User: The target is purine nucleoside phosphorylase from Nitrospira sp.: MIVDQPVEEGDAFEGGWDALVTDQPGLMVTVRTADCVPVLLHDPERRVVAAIHAGWRGAVAGIVPKTVALMVSRFGATVDRLQMAIGPSAGPCCYEVDEPVLARLREVFPEWRSVVKPVSSQKAHLDLRAFVRRQALADGLAAERVATVDACTICQPERFYSYRREGVVKATMVSGIALLPRRPG
The starting minibinder is: MDEDEPEDLPAFQVTHGKDGFRALVAPSEKAWQEFIRTGKMPEVSEEEFRRLFSRFFSEEELDRLFRR

Predicted starting complex, target first:
């Protein structure tokens, strides 16, 4: 399976690339989601930021670890100083998946039981935010630098649009991060 | 005191629900560090979001964030 690659420019690539990385001050990197996990990254010393769209396919393909590796190799980031924000997404209370998803998860993640709760013989609720967090910690991010907005997009129609709940795409959520130029003086 | 403007690291998440547009923001590095520490990001109005993030977005781009 081909893993999505980060790009260095400021636009989300809707056709297949779900991560953007930049060290250019004044450039906002953004991702669009409806239930998928938005992830923001920051290395405050090297001054590099990233925005990641992590759906289940991208997550199991390692989009988060691959973006971290790019930040390290191309931008000089240091993993134990990286800060991560994991934003609102479909939560484990609602995010039901079936065997194609579960089979892929079992292939790539030996501890897969820690992020699923069975519902029936072939369906389970997946905690995709927990999976992403586990990937970050396994990469060496410090737990105190990984923050999660614990909000399920499916449960809260007053706050969030959800593709899973609505069945059509009418809107998306946007998450973004930028560096600013340092002030002179 | 400080004017509470973004200095080093604005971050945000905007959403659309039945109640309309909502924006969670960390408009400065201080606010981002507080979010990392607590997991809580303050919510602001559309007017405040436009004021904080106008340097990154044209009016047309801001309109798209709020209406699409």
């Amino acid at each position: 399976m081909i893993v999505d690659q980060p790009v260095e420019e400021g636009d989300a690539f809707e056709g297949g690339w779900d991560a953007l990385v930049t060290d250019q001050p004044g450039l906002m990197v953004t991702v669009r989601t409806a239930d998928c996990v938005p992830v923001l990254l920051h290395d405050p010393e090297r001054r590099v930021v990233a925005a990641i769209h992590a759906g289940w396919r991208g997550a199991v393909a390692g989009i988060v670890p691959k973006t971290v590796a790019l930040m390290v190799s191309r931008f000089g980031a240091t993993v134990d100083r990286l800060q991560m924000a994991i934003g609102p997404s479909a939560g484990p209370c609602c995010y039901e998946v079936d065997e194609p998803v579960l089979a892929r998860l079992r292939e790539v993640f030996p501890e897969w039981r820690s992020v699923v709760k069975p519902v029936s013989s072939q369906k389970a609720h997946l905690d995709l935010r927990a999976f992403v967090r586990r990937q970050a910690l396994a990469d060496g991010l410090a737990a105190e630098r990984v923050a999660t907005v614990d909000a399920c997009t499916i449960c809260q129609p007053e706050r969030f649009y959800s593709y899973r709940r609505e069945g059509v795409v009418k809107a998306t959520m946007v998450s973004g991060i930028a560096l600013l130029p340092r002030r002179p003086g | 005191m400080d004017e509470d403007e973004p200095e080093d690291l604005p971050a945000f998440q905007v959403t659309h629900g039945k109640d309309g547009f909502r924006a969670l923001v960390a408009p400065s590095e201080k606010a981002w560090q507080e979010f990392i520490r607590t997991g809580k990001m303050p919510e602001v109005s559309e007017e405040e979001f436009r004021r904080l993030f106008s340097r990154f977005f044209s009016e047309e781009e801001l309109d798209r964030l709020f209406r699409r």
Where do they meet?

Reply: The binder's first strand pairs with the target's strand around V174 and G176. Its first helix lies against target L40, H42 and A85, and its second against M28. All structures and binding effects here are predictions and may be mistaken.

User: What happens with V to G at position 14 and E to Q at position 29?

Reply: This mutant is far less likely to bind, by the model, and has no reliable pose. Binder V14 pairs with target V174, while E29 only grazes target H42 and P44. Flexible glycine may destabilize the strand, though neither swap is tested alone.

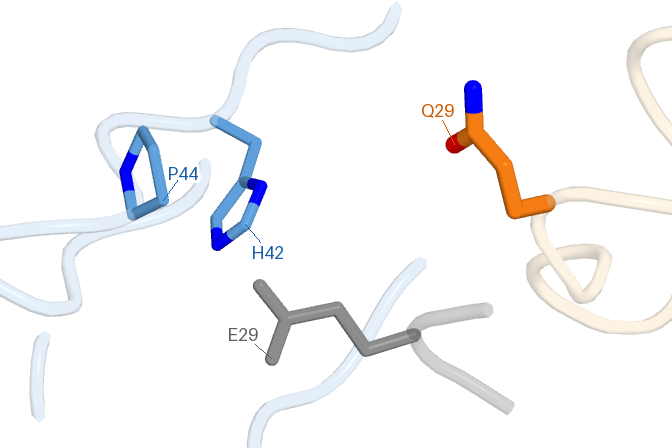
E to Q at position 29, overlaid on the earlier pose near target H42 and P44, with the old side chain gray, the new orange and target residues blue. Throughout, dashed lines are the polar contacts of just the one model drawn; a bond that most other predictions lack is treated as absent in the text.

User: D to P at position 8, with H to Y at position 16?

Reply: Predicted binding is essentially unchanged. Proline trades a backbone hydrogen bond to target L180 for packing against it, and tyrosine loses histidine's bonds to target Y161 and T172. Those bonds seem dispensable here.

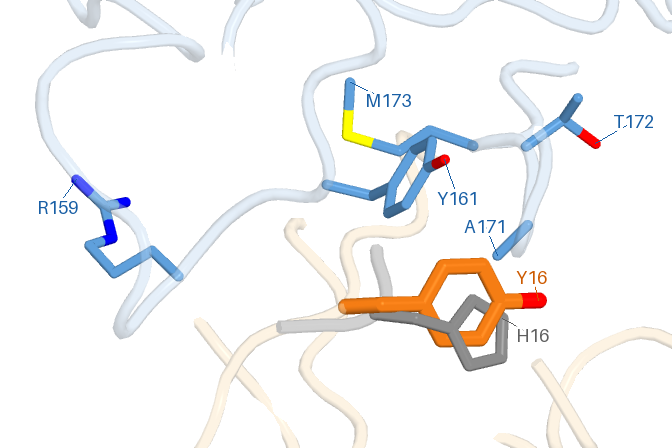
H to Y at position 16, near target R159, Y161 and T172.

User: F to N at position 12, with W to Y at position 32?

Reply: The pair is predicted to weaken binding sharply, leaving no dependable pose. Binder F12 covers target M28 and V174 through G176, and W32 rests on target L40, H42, A85 and I177. Smaller, more polar replacements probably cover these patches poorly.

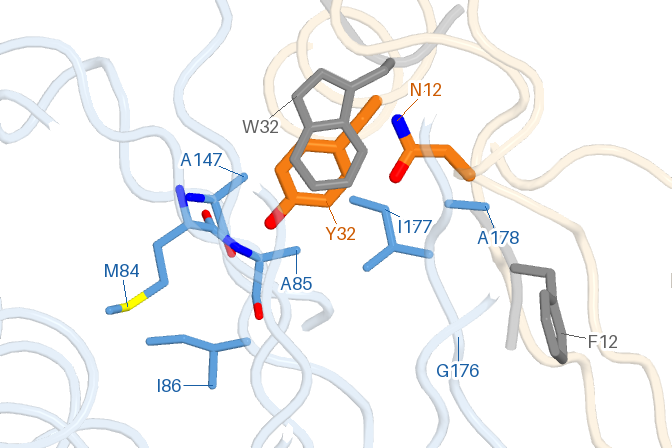
W to Y at position 32 and F to N at position 12, overlaid on the earlier pose near target A85, G176 and I177.

User: E to R at position 7, with F to S at position 56?

Reply: This one is predicted to bind much more weakly, and its placement is uncertain. Binder E7 hardly touches the target, whereas F56 lies against target G26, M28, A178 and L180. Losing that ring is the likelier cause.

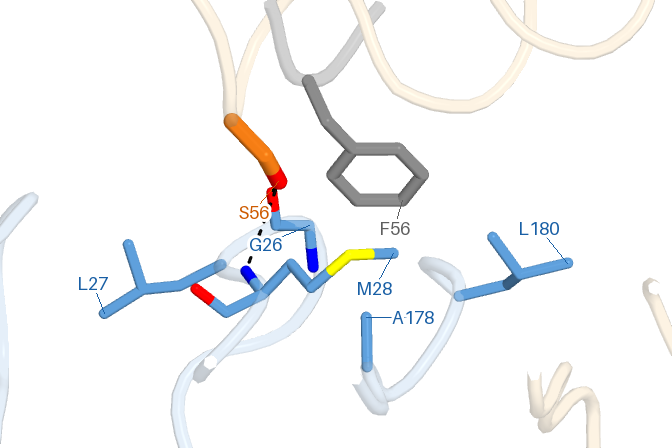
F to S at position 56, near target M28, A178 and L180.

User: E to L at position 5, with Q to Y at position 13?

Reply: These are predicted to impair binding. Position 5 makes no lasting contact either way. Tyrosine loses glutamine's hydrogen bond to target S175 and its packing on P88, and the binder shifts, perhaps to accommodate the ring.

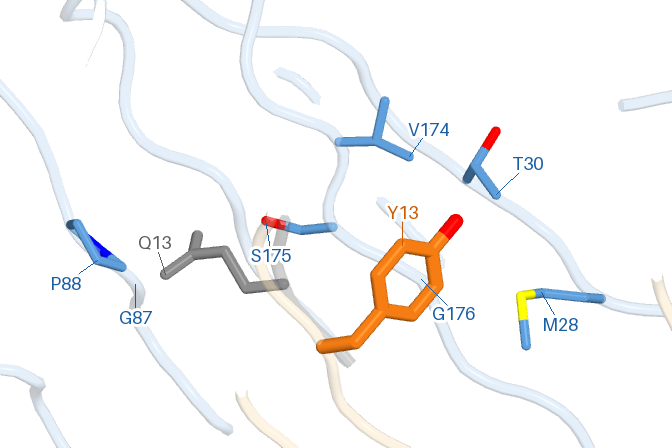
Q to Y at position 13, near target P88 and S175.

User: E to R at position 7, with L to R at position 24?

Reply: The mutant is predicted to bind much more tightly and becomes the incumbent, with both swaps. Binder R7 sits near target R47, and R24 near target R159. Like charges should repel, so these contacts don't explain the gain. Added packing of binder F12 on target T30, and Q13 on M173, may contribute.

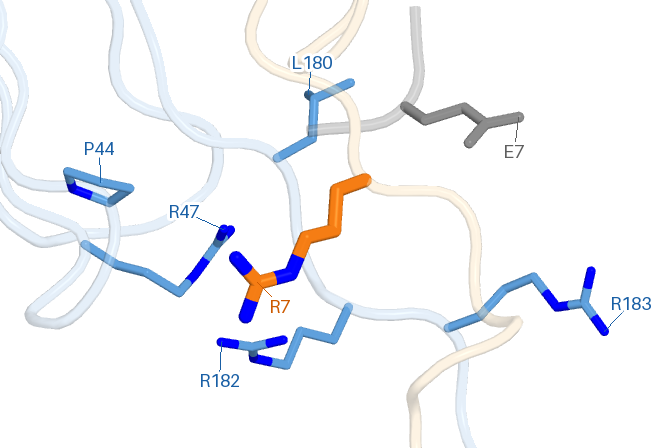
E to R at position 7, near target P44, R47 and R182.

User: W to R at position 32?

Reply: That swap alone makes the binder far less likely to bind, by the model, with no trustworthy pose. Tryptophan packs against target L40, A85 and I177 while hydrogen bonding to H42 and Q83. A flexible, charged side chain probably suits this largely nonpolar patch badly.

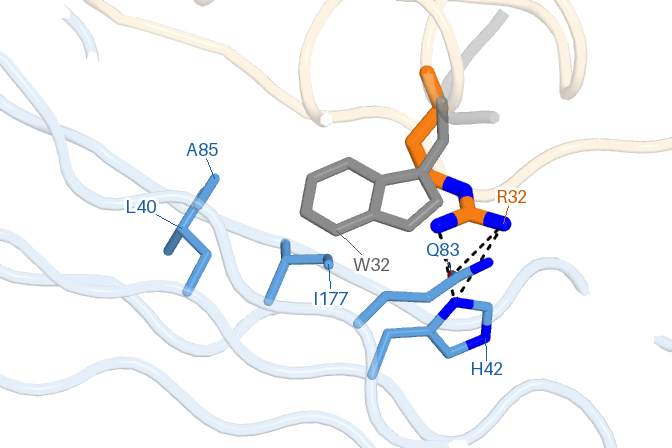
W to R at position 32, near target L40, H42, Q83 and I177.

User: D to Y at position 8, with H to M at position 16?

Reply: Together they are predicted to weaken binding. Tyrosine reaches target H42, R47 and L179 but gives up L180. Methionine stays by target Y161, while binder K18 loses target P157. The new contacts apparently don't offset the losses.

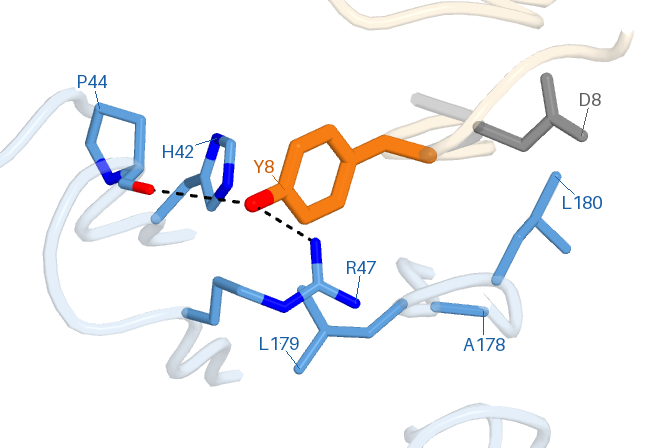
D to Y at position 8, near target H42, R47 and L179.

User: F to P at position 12?

Reply: It is predicted to impair binding severely, and no convincing pose emerges. Proline removes the aromatic ring and lacks the backbone NH used in strand pairing, so both the packing on target M28 and the bonding to G176 probably suffer.

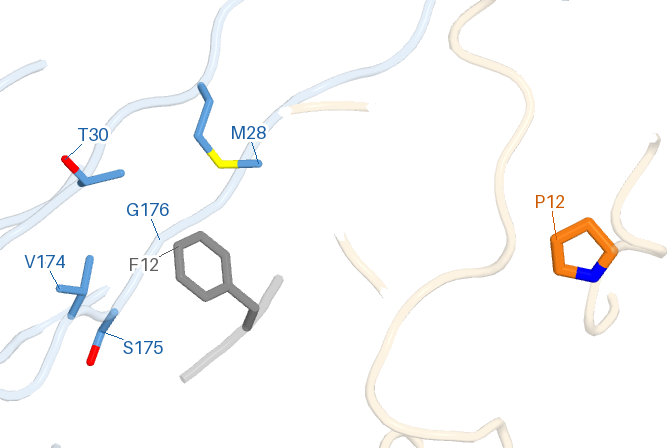
F to P at position 12, overlaid on the earlier pose near target M28 and G176.

User: A to N at position 11, with Q to M at position 13?

Reply: The mutant is far less likely to bind, by the model, and cannot be placed reliably. Binder A11 sits against target I177, and Q13 against P88 and M173. Asparagine may crowd its spot, or glutamine's polar tip may be missed.

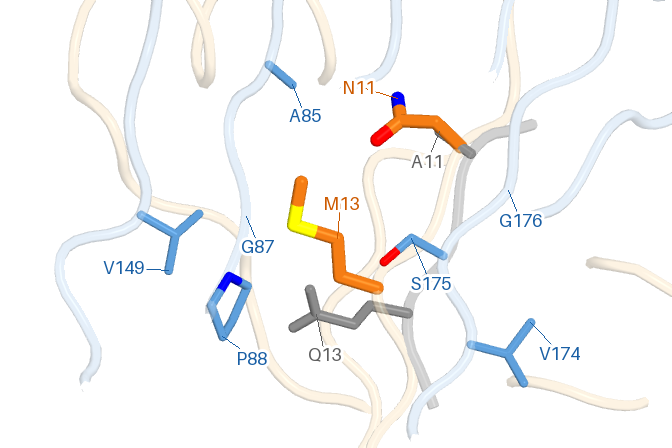
Q to M at position 13 and A to N at position 11, near target A85, P88 and S175.

User: L to I at position 9?

Reply: This is predicted to strengthen binding, so I9 enters the incumbent. Leucine touches target H42 and I177, and isoleucine only H42, which leaves the gain unexplained.

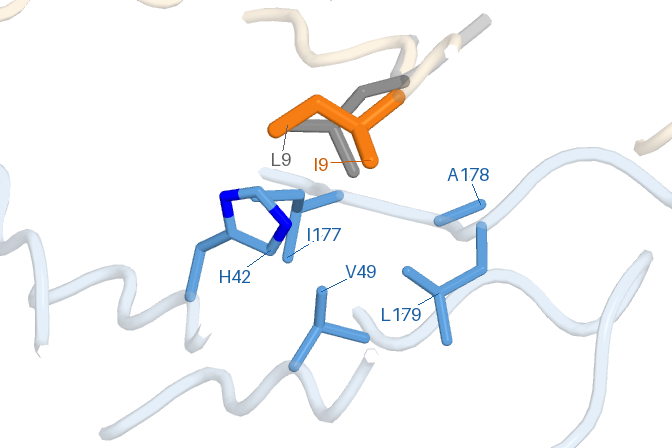
L to I at position 9, near target H42 and I177.

User: E to I at position 29, with F to Y at position 53?

Reply: The mutant is predicted to bind more weakly. Position 29 stays peripheral, and tyrosine meets target M28 as phenylalanine does. Binder Q33 loses its hydrogen bond to target Q83, but the cause is unclear.

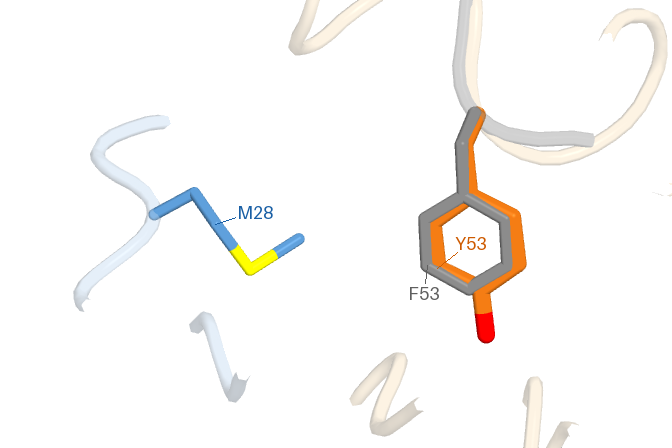
F to Y at position 53, beside target M28.

User: D to Y at position 19, with F to L at position 53?

Reply: By the model, this mutant is less likely to bind. Tyrosine still touches target E158 but loses the backbone bond to it, and the smaller leucine scarcely reaches target M28. Either loss could matter.

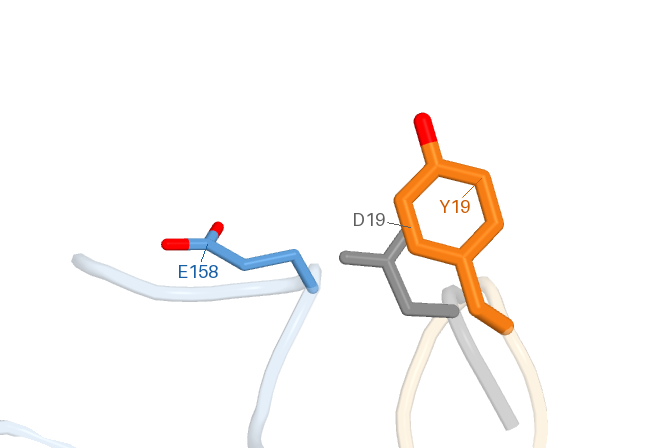
D to Y at position 19, beside target E158.

User: I to L at position 9, with F to P at position 21?

Reply: The pair is predicted to improve binding, and both swaps pass into the incumbent. The restored leucine contacts target H42, I177 and L179. Position 21, in the binder's second strand, has no stable target contact before or after. Yet P21 is the only difference from the earlier L9 incumbent, so it probably helps indirectly, perhaps by stiffening the chain.

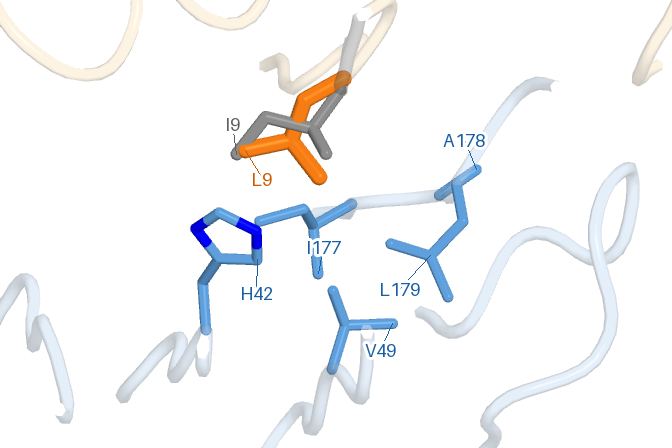
I to L at position 9, near target H42, I177 and L179.

User: R to K at position 7?

Reply: Predicted binding stays about level, and the incumbent keeps arginine. R7 hydrogen bonds to the backbone of target P44 and lies against R182, while lysine just brushes L180. Those arginine contacts seem to add little.

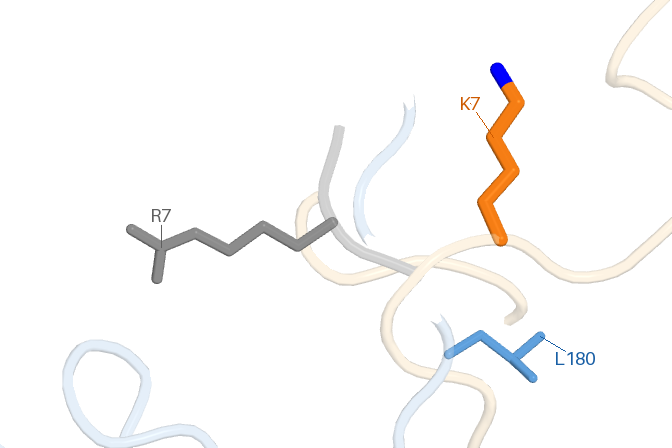
R to K at position 7 beside target L180, with the old binder overlaid on the new pose.

User: V to I at position 14, with G to I at position 17?

Reply: These are predicted to weaken binding greatly. Binder I14 keeps the pairing with target V174. I17 presses on target E158 through F160, which glycine only skims, and binder T15, K18 and D19 lose hydrogen bonds to that loop's backbone. The added bulk probably distorts the binder's turn.

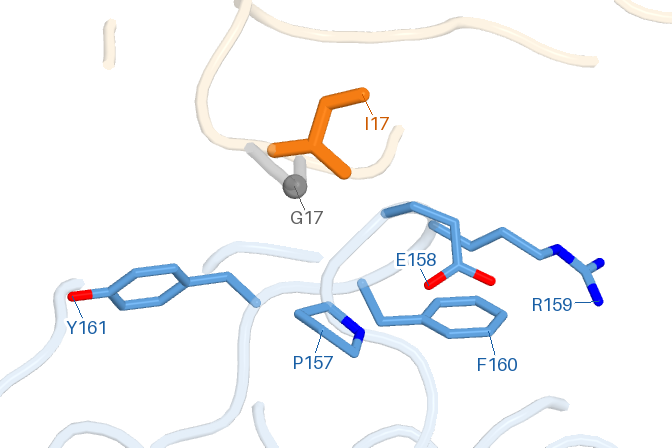
G to I at position 17, near target P157 through Y161.

User: F to M at position 12, with F to K at position 53?

Reply: This mutant is predicted to bind far more weakly. Methionine keeps target M28 and G176 but loses T30, V174 and S175, and lysine loses contact with M28. Both swaps thin the nonpolar packing, which plausibly explains the drop.

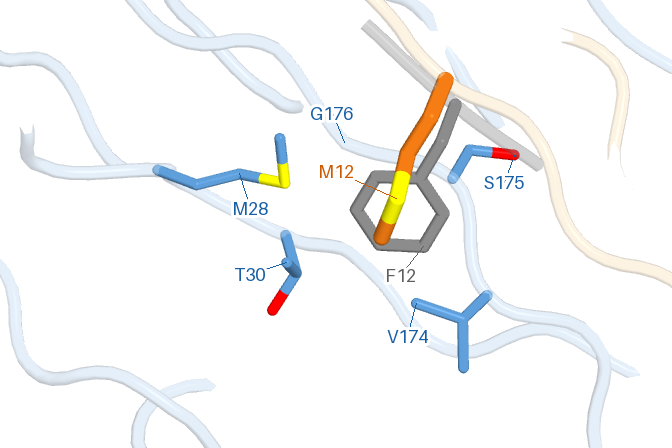
F to M at position 12, near target M28, T30 and G176.

User: Which design comes out best?

Reply: The incumbent with R7, P21 and R24, which is predicted to bind much more tightly than the start: MDEDEPRDLPAFQVTHGKDGPRARVAPSEKAWQEFIRTGKMPEVSEEEFRRLFSRFFSEEELDRLFRR

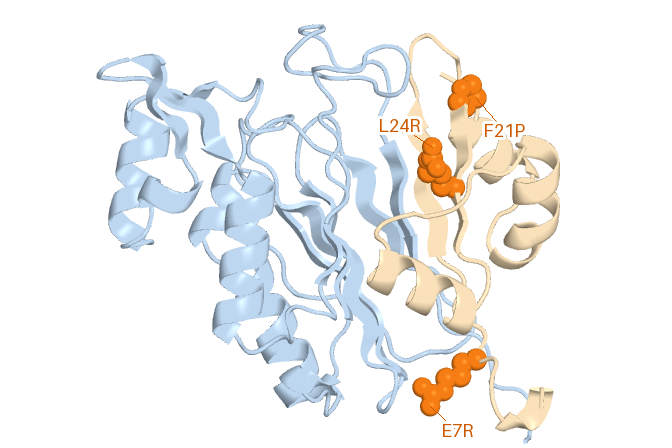
The final complex, with the target pale blue, the binder pale orange and side chains that differ from the start as orange spheres.

User: What does this target want from a binder?

Reply: The predictions favor a strand at binder positions 10 to 16, backbone-bonded to the target and flanked by aromatic packing. Single swaps support F12 over target M28 and G176, and W32 against target L40, H42 and I177. Paired swaps suggest, less firmly, keeping F53 and F56 by target M28, a small A11, a polar Q13, a strand-forming V14 and a compact G17.

At the edges, the predictions accept leucine or isoleucine at 9 and favor P21. They also favor R7 and R24 together, for unclear reasons, with lysine serving equally at 7. They argue against proline at 12, arginine at 32, shrinking the aromatic side chains and crowding the turn beside target E158.